# Substitutions in an antibody Fv against a bacterial protein implicated in iron transport

The target was a bacterial protein implicated in iron transport.

Target sequence: MDDFDKDANKILEQLSHFFENFWADTDVDLFEDCLIVILPDGLQYLINKHGPTHQIWISSPFTGGHHFKQKQDTWIHTRTNEQLEHFLQHEKNNHAS

Starting Fv, numbered sequentially along each chain: VH: EVQLVQSGRGLVRPGGSLRLSCAASGFTFSDYYMSWVRQGPGMGLEWVSTISVYEDTIYYVDSVKGRFTISRDNSKDTLFLHMTSLRAEDTAVYYCAKDLSRYSPGYGFDSWGQGTLVTVSS VL: DIVMTQSPSTLSASVGDRVTITCRASQSGNRKLAWYQQKPGKAPKLLMYKVSNLHTGVPSRFSGSGSGTEFTLTISSLQTDDFATYYCQKYHQGPYTFGPGTKVEIK

In silico complex, binder last:
Amino acid sequence: MDDFDKDANKILEQLSHFFENFWADTDVDLFEDCLIVILPDGLQYLINKHGPTHQIWISSPFTGGHHFKQKQDTWIHTRTNEQLEHFLQHEKNNHAS
Amino acid sequence: EVQLVQSGRGLVRPGGSLRLSCAASGFTFSDYYMSWVRQGPGMGLEWVSTISVYEDTIYYVDSVKGRFTISRDNSKDTLFLHMTSLRAEDTAVYYCAKDLSRYSPGYGFDSWGQGTLVTVSS
Amino acid sequence: DIVMTQSPSTLSASVGDRVTITCRASQSGNRKLAWYQQKPGKAPKLLMYKVSNLHTGVPSRFSGSGSGTEFTLTISSLQTDDFATYYCQKYHQGPYTFGPGTKVEIK
């Protein structure tokens, strides 16, 4: 297992805990290469490891696709430079019912 | 065939220490969260501790924090519980348990060891 | 921390009866709710996971339902093998919490 796989697995695990607190009755499934979150209204997030680019890809049902690359101990949005944690809080604040 | 084979029973005085082991076979041990669950005489089930696949996330029930240490050796497919400062209320059958889903906690324990009786008595 | 309760604590029933056991969580959260069966002297066995998914090899007379804070396990037609103690279990933010158990006894 390479360093990207280890670090990506850690972040998927941390994200699973984040989404567990997102809404009541969220359905959070963590697999080897991805995390699937089904919201109470049936919309879903897909978060996956993208090995070829060493990135975490997030498919938001609200805002579309987002790609994050690792910079030291953080994950940074490839287009906006937003930290992953801040992106997720923004998603929660803008779209949580 | 999934198997979890635990160490034998232990009799320990209060304040003593004991290390439980749980040997896994029939699945890729390193892919799964592992847990300890205990059951006192005539009592219900009580979750004790969980360790993640990479050993970086560990949880304990409040009553054992600072006294018990969960660990795993993925090269030997073995789960451990190191218990110190043992008390009479720690008397129980201790089960090791495997979470159902690869890499994911919280689905439920689909495989259990045979149980190890730990008796803490004067 | 989540507190789990179960009702009833003991249930007397006959073979063929429909049995319903209720589990309540102190707060809403994810759907990581499991059910176990335990017979004396034996390790628990997983029956249901994620509220309503039947574990492999479990008879179809078992079913689970619920949402929010209230979840049920139903045995549609009780069999002799089903006299046992049943526990629910909730996962929330790392810790697992078992309910106190429901003993199903022969009437």

All structures and effects described here were predicted by computation, and none was measured in an assay.

## Design 1: VL N30S

VL N30, in CDR-L1, rested against target E20. Its replacement by serine was predicted to be beneficial, and this design became the parent. Serine only grazed target E20, D25 and T26, while VL Q93 gained a hydrogen bond to the target H17 backbone. A smaller side chain may have let VL settle more comfortably.

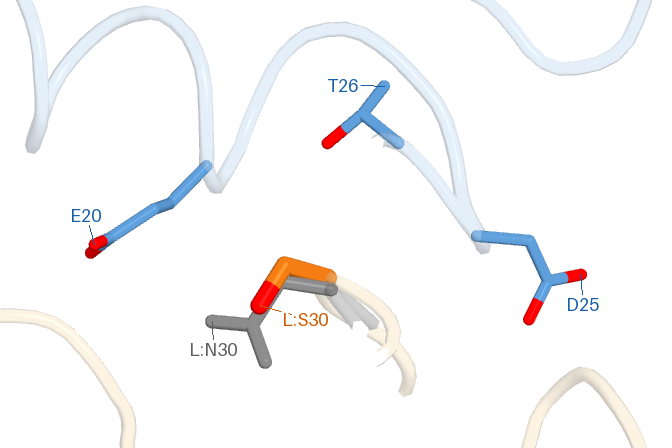
VL N30S beside target E20, D25 and T26, with the old side chain gray, the new one orange and target residues blue. Each close-up shows one of several predicted models, with close polar atoms joined by dashes; a bond that most other predictions lack is treated as absent in the text.

## Design 2: VH T57I

In CDR-H2, VH T57 lay against target E13 and hydrogen-bonded to it. The predicted effect of isoleucine was negative, so the parent was kept. Isoleucine contacted target H17 instead, and VL Q93 lost its bond to that residue's backbone. Removing a hydroxyl beside a carboxylate plausibly contributed.

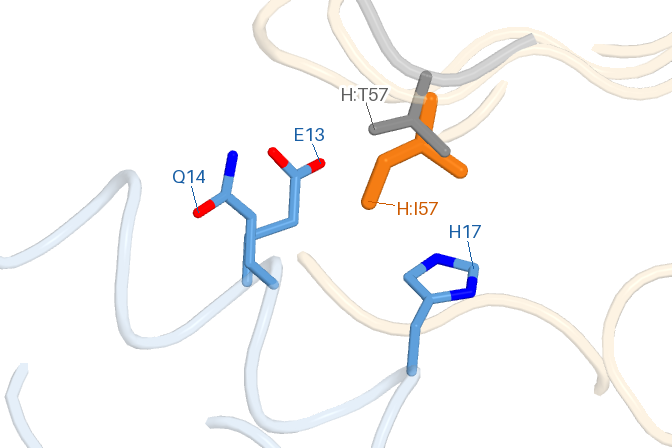
VH T57I with target E13, Q14 and H17, the parent superimposed on the new pose.

## Design 3: VH S101R, VH R102K and VL P95R

VH S101 (CDR-H3) and VL P95 (CDR-L3) had no consistent target contact, and VH R102 only brushed target L30. Together the substitutions gave a predicted gain and were carried forward. VH R101 and K102 lightly touched target F31 and L30, respectively, while VL R95 remained unengaged. Elsewhere, VH Y54 gained a hydrogen bond to target N9 and VH D56 met target K10, but VH Y103 left target F31. Added positive charge may have suited this acidic target, although no single substitution could be credited.

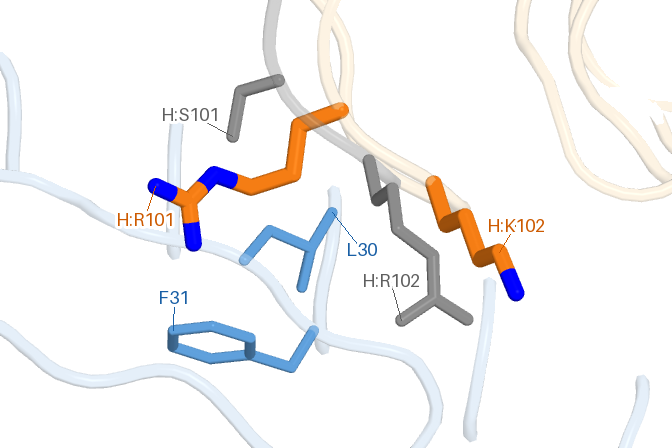
VH S101R and R102K with target L30 and F31.

## Design 4: VH T57I and VL Q93T

VH T57 contacted target E13. VL Q93, in CDR-L3, lay against target H17, hydrogen-bonded to its backbone, and used its own backbone to bond to target E20. The pair had a positive predicted effect and entered the parent. VH I57 lay across target K10 and E13, and VL T93 kept the glutamine's contacts except the bond to target H17. VH Y54 lost its bond to target N9. Because VH T57I alone had been unfavorable, VL Q93T may have been responsible, but the parent had also changed in between.

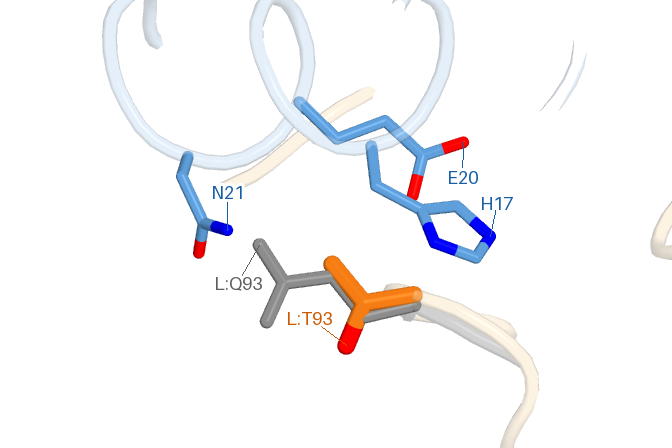
VL Q93T with target H17, E20 and N21.

## Design 5: VL R31N, K50N and T93K

VL R31 (CDR-L1) formed a salt bridge with target D25 and a backbone hydrogen bond with target T26. VL K50 (CDR-L2) paired with target D29, and VL T93 contacted target H17 and E20. The combination was predicted to be strongly deleterious and was discarded. The Fv could no longer be placed reliably. Removing salt bridges to the aspartates was a likely cause, though the lysine may also have interfered.

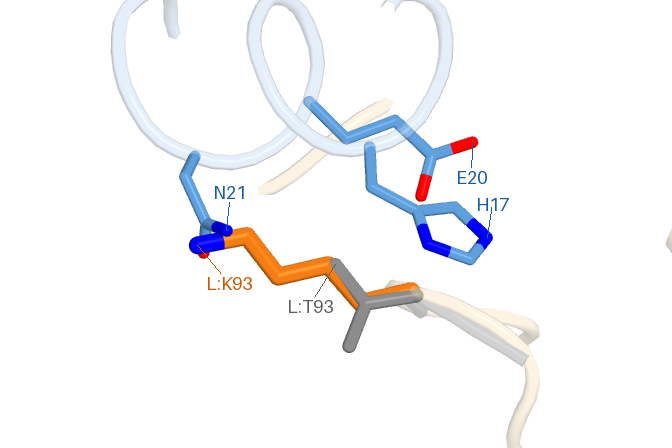
VL T93K superimposed on the parent's pose, with target H17, E20 and N21.

## Design 6: VH Y107N

VH Y107, in CDR-H3, hydrogen-bonded to target D29. Asparagine was predicted to be neutral, and the parent stayed unchanged. The shorter side chain scarcely reached the aspartate, suggesting that this bond was dispensable.

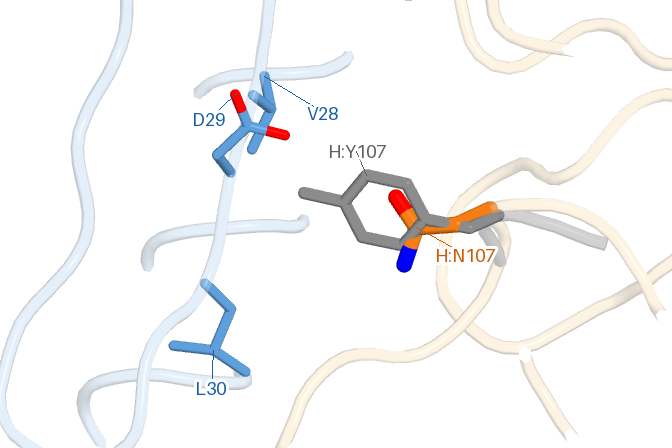
VH Y107N with target V28, D29 and L30.

## Design 7: VL T93D

VL T93 sat against target H17, with its backbone bonded to target E20. Aspartate brought a predicted loss and was not retained. It hydrogen-bonded to target N21 instead. VL Y91 replaced VH Y59 against target H17, and VL H92 lost its packing with target E20. Repulsion between the new carboxylate and that glutamate may have driven the rearrangement.

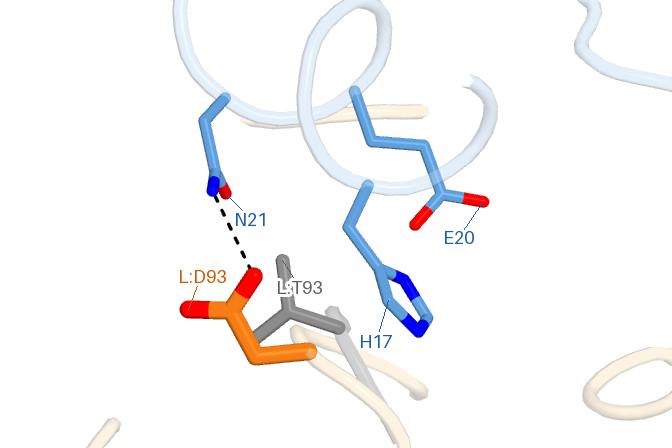
VL T93D with target H17, E20 and N21.

## Design 8: VL H92Q

In CDR-L3, VL H92 leaned on target E20 and hydrogen-bonded to target N21. With glutamine the predicted effect was negative, and histidine was kept. The hydrogen bond survived, but the packing disappeared, as did the backbone bond between VL R31 and target T26. The flat ring apparently supplied a fit that a flexible amide could not.

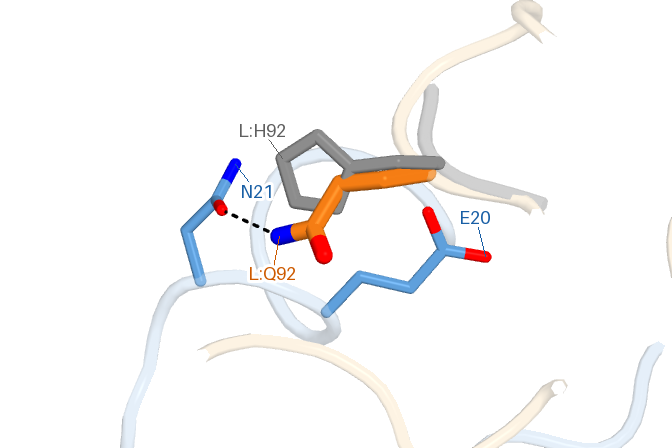
VL H92Q with target E20 and N21.

## Design 9: VL S30H

VL S30 made only glancing contact with target E20, T26 and V28. Histidine produced a large predicted loss and was rejected. It settled against target E20, while VL H92 lost its own contact there. The bulkier residue may have displaced a more useful interaction.

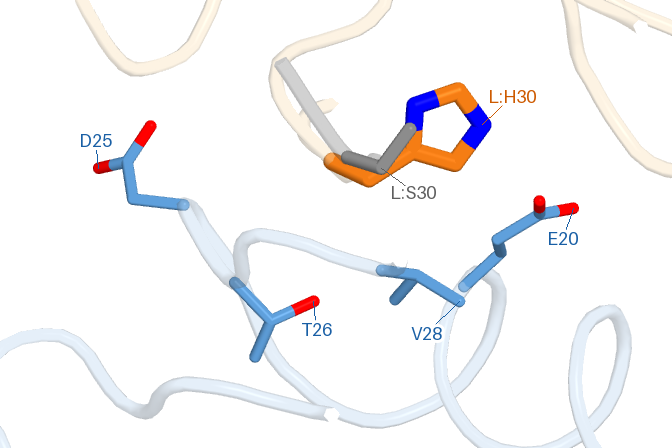
VL S30H with target E20, D25, T26 and V28.

## Design 10: VH D56A and VL G29H

VH D56 (CDR-H2) touched target K10, and VL G29 (CDR-L1) shared a backbone hydrogen bond with target D25. The predicted effect of the pair was strongly negative, leaving the parent in place. No dependable binding geometry emerged. Histidine might have obstructed the close backbone approach that glycine allowed, and alanine removed a charge complementary to the lysine, but these contributions could not be separated.

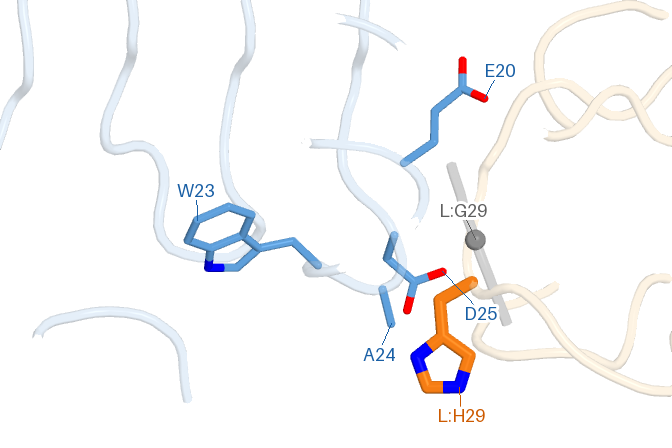
VL G29H superimposed on the parent's pose, with target E20, W23, A24 and D25.

## Design 11: VL R31Y

VL R31 engaged target D25 through packing and a salt bridge, and target T26 through the backbone. Tyrosine was predicted to be deleterious and was not adopted. It preserved only the packing. A new salt bridge between VL K32 and target E20 apparently failed to compensate, consistent with a preference for positive charge at VL position 31.

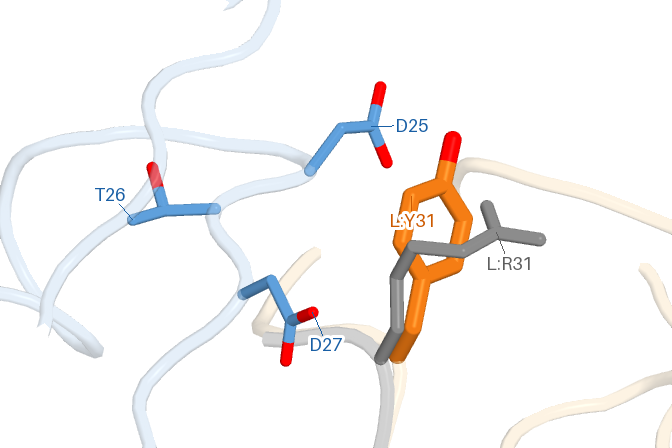
VL R31Y with target D25, T26 and D27.

## Design 12: VL S30I

VL S30 skimmed target E20, T26 and V28. A large predicted loss followed its replacement by isoleucine, so serine stayed. The complex was too uncertain for contacts to be assigned. As with histidine, and the original asparagine, the side chain was probably larger than this position comfortably allowed.

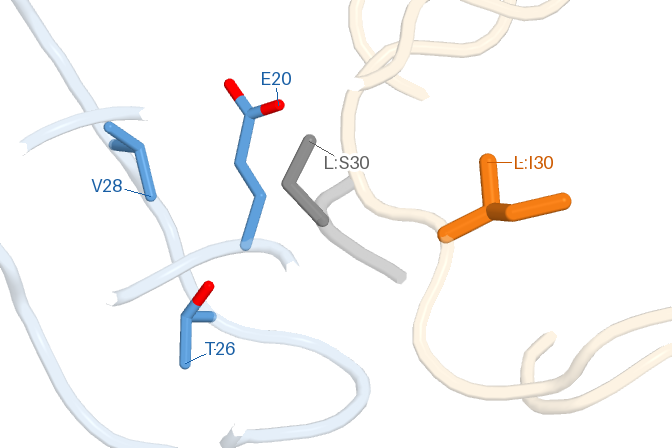
VL S30I superimposed on the parent's pose, with target E20, T26 and V28.

## Design 13: VH P105I

VH P105, in CDR-H3, lightly touched target E13 and L30. Isoleucine was predicted to be strongly deleterious and was dropped. It still grazed target E13, but VH Y33 lost its hydrogen bond to that residue and VH S104 its packing with target L30, while VH D56 gained contact with target M1. Proline restricts the backbone and probably held the loop in a shape that supported nearby contacts.

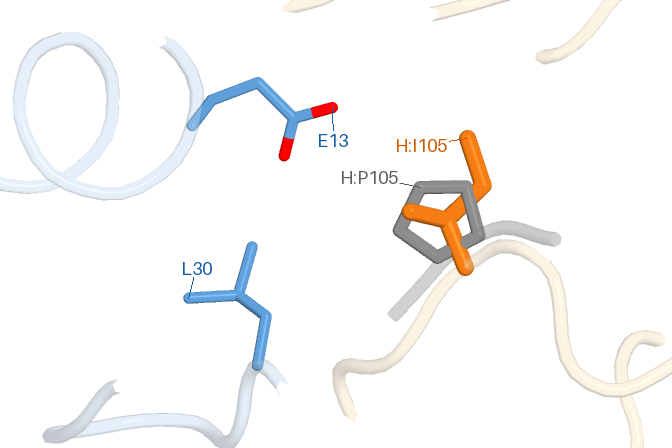
VH P105I with target E13 and L30.

## Design 14: VH F29L

VH F29, in CDR-H1, had no persistent contact with the target. Leucine yielded a predicted gain, and this design became the parent. It likewise stayed off the target, and the only contact change was that VH Y54 left target M1. The contacts did not explain the gain.

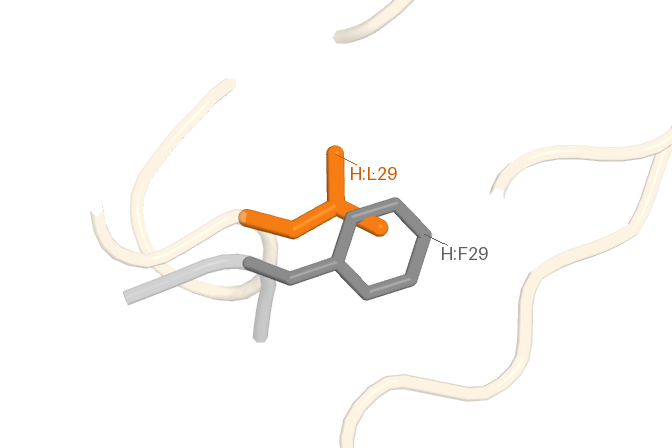
VH F29L, with no target residue near enough to be drawn.

## Design 15: VH V53T, VH F109W and VL S30I

Neither VH V53 (CDR-H2) nor VH F109 (CDR-H3) consistently reached the target, and VL S30 brushed target E20, D25, T26 and V28. The three substitutions had a strongly negative predicted effect and were not kept. The Fv shifted, with VH T53 hydrogen-bonding to target E13 and neither VH W109 nor VL I30 making stable contact. VH Y54 and D56 met target K10, but the aspartate also approached the like-charged target E13. VH Y59, Y103 and S104 lost interactions with target E13, F31 and L30, respectively. VL S30I may have sufficed for the loss, given design 12, and the VH substitutions could not be judged separately.

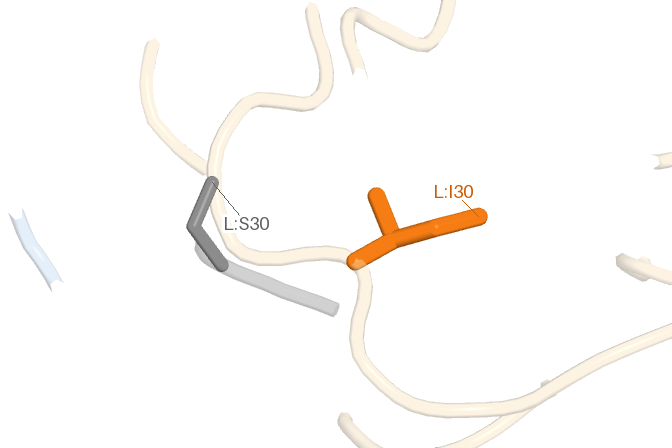
VL S30I with the parent superimposed on the new pose and no target residue near enough to be drawn.

## Final design and target preferences

Design 14 was the best overall, with a large predicted gain over the starting Fv and a confidently modelled interface. It carried VH F29L, T57I, S101R and R102K, and VL N30S, Q93T and P95R.

Final sequence: VH: EVQLVQSGRGLVRPGGSLRLSCAASGFTLSDYYMSWVRQGPGMGLEWVSTISVYEDIIYYVDSVKGRFTISRDNSKDTLFLHMTSLRAEDTAVYYCAKDLRKYSPGYGFDSWGQGTLVTVSS VL: DIVMTQSPSTLSASVGDRVTITCRASQSGSRKLAWYQQKPGKAPKLLMYKVSNLHTGVPSRFSGSGSGTEFTLTISSLQTDDFATYYCQKYHTGRYTFGPGTKVEIK

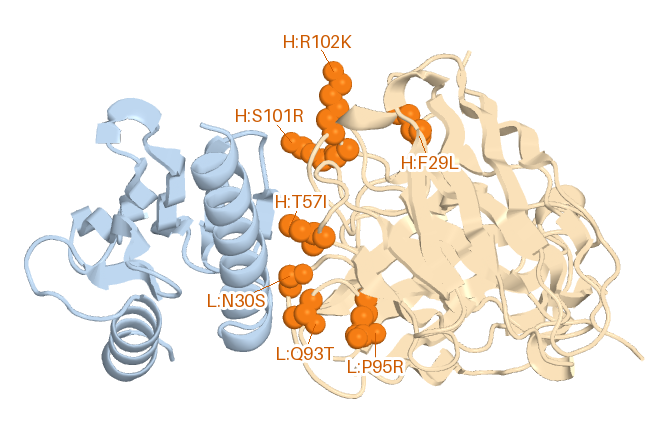
The final complex, with the target pale blue, the Fv pale orange and side chains that differ from the start as orange spheres.

Along the acidic target segment from D25 to D29, the predictions favored basic side chains at VL 31 and 50 and a close backbone approach, with glycine at VL 29 and a small serine at VL 30. Against target H17, E20 and N21, they favored a histidine ring at VL 92 and an uncharged threonine at VL 93.

In the final model, VH Y33 and Y59 hydrogen-bonded to target E13, and VH D56 paired with target K10. VH I57 lay against both target residues, although it was favorable only in combination. VH Y103 and S104 covered target L30 to E32, probably supported by the rigid VH P105, whereas VH Y107 tolerated asparagine.

The predictions argued against bulk at VL 30, loss of positive charge at VL 31, loss of the ring at VL 92, an acid at VL 93, and replacement of the CDR-H3 proline with isoleucine.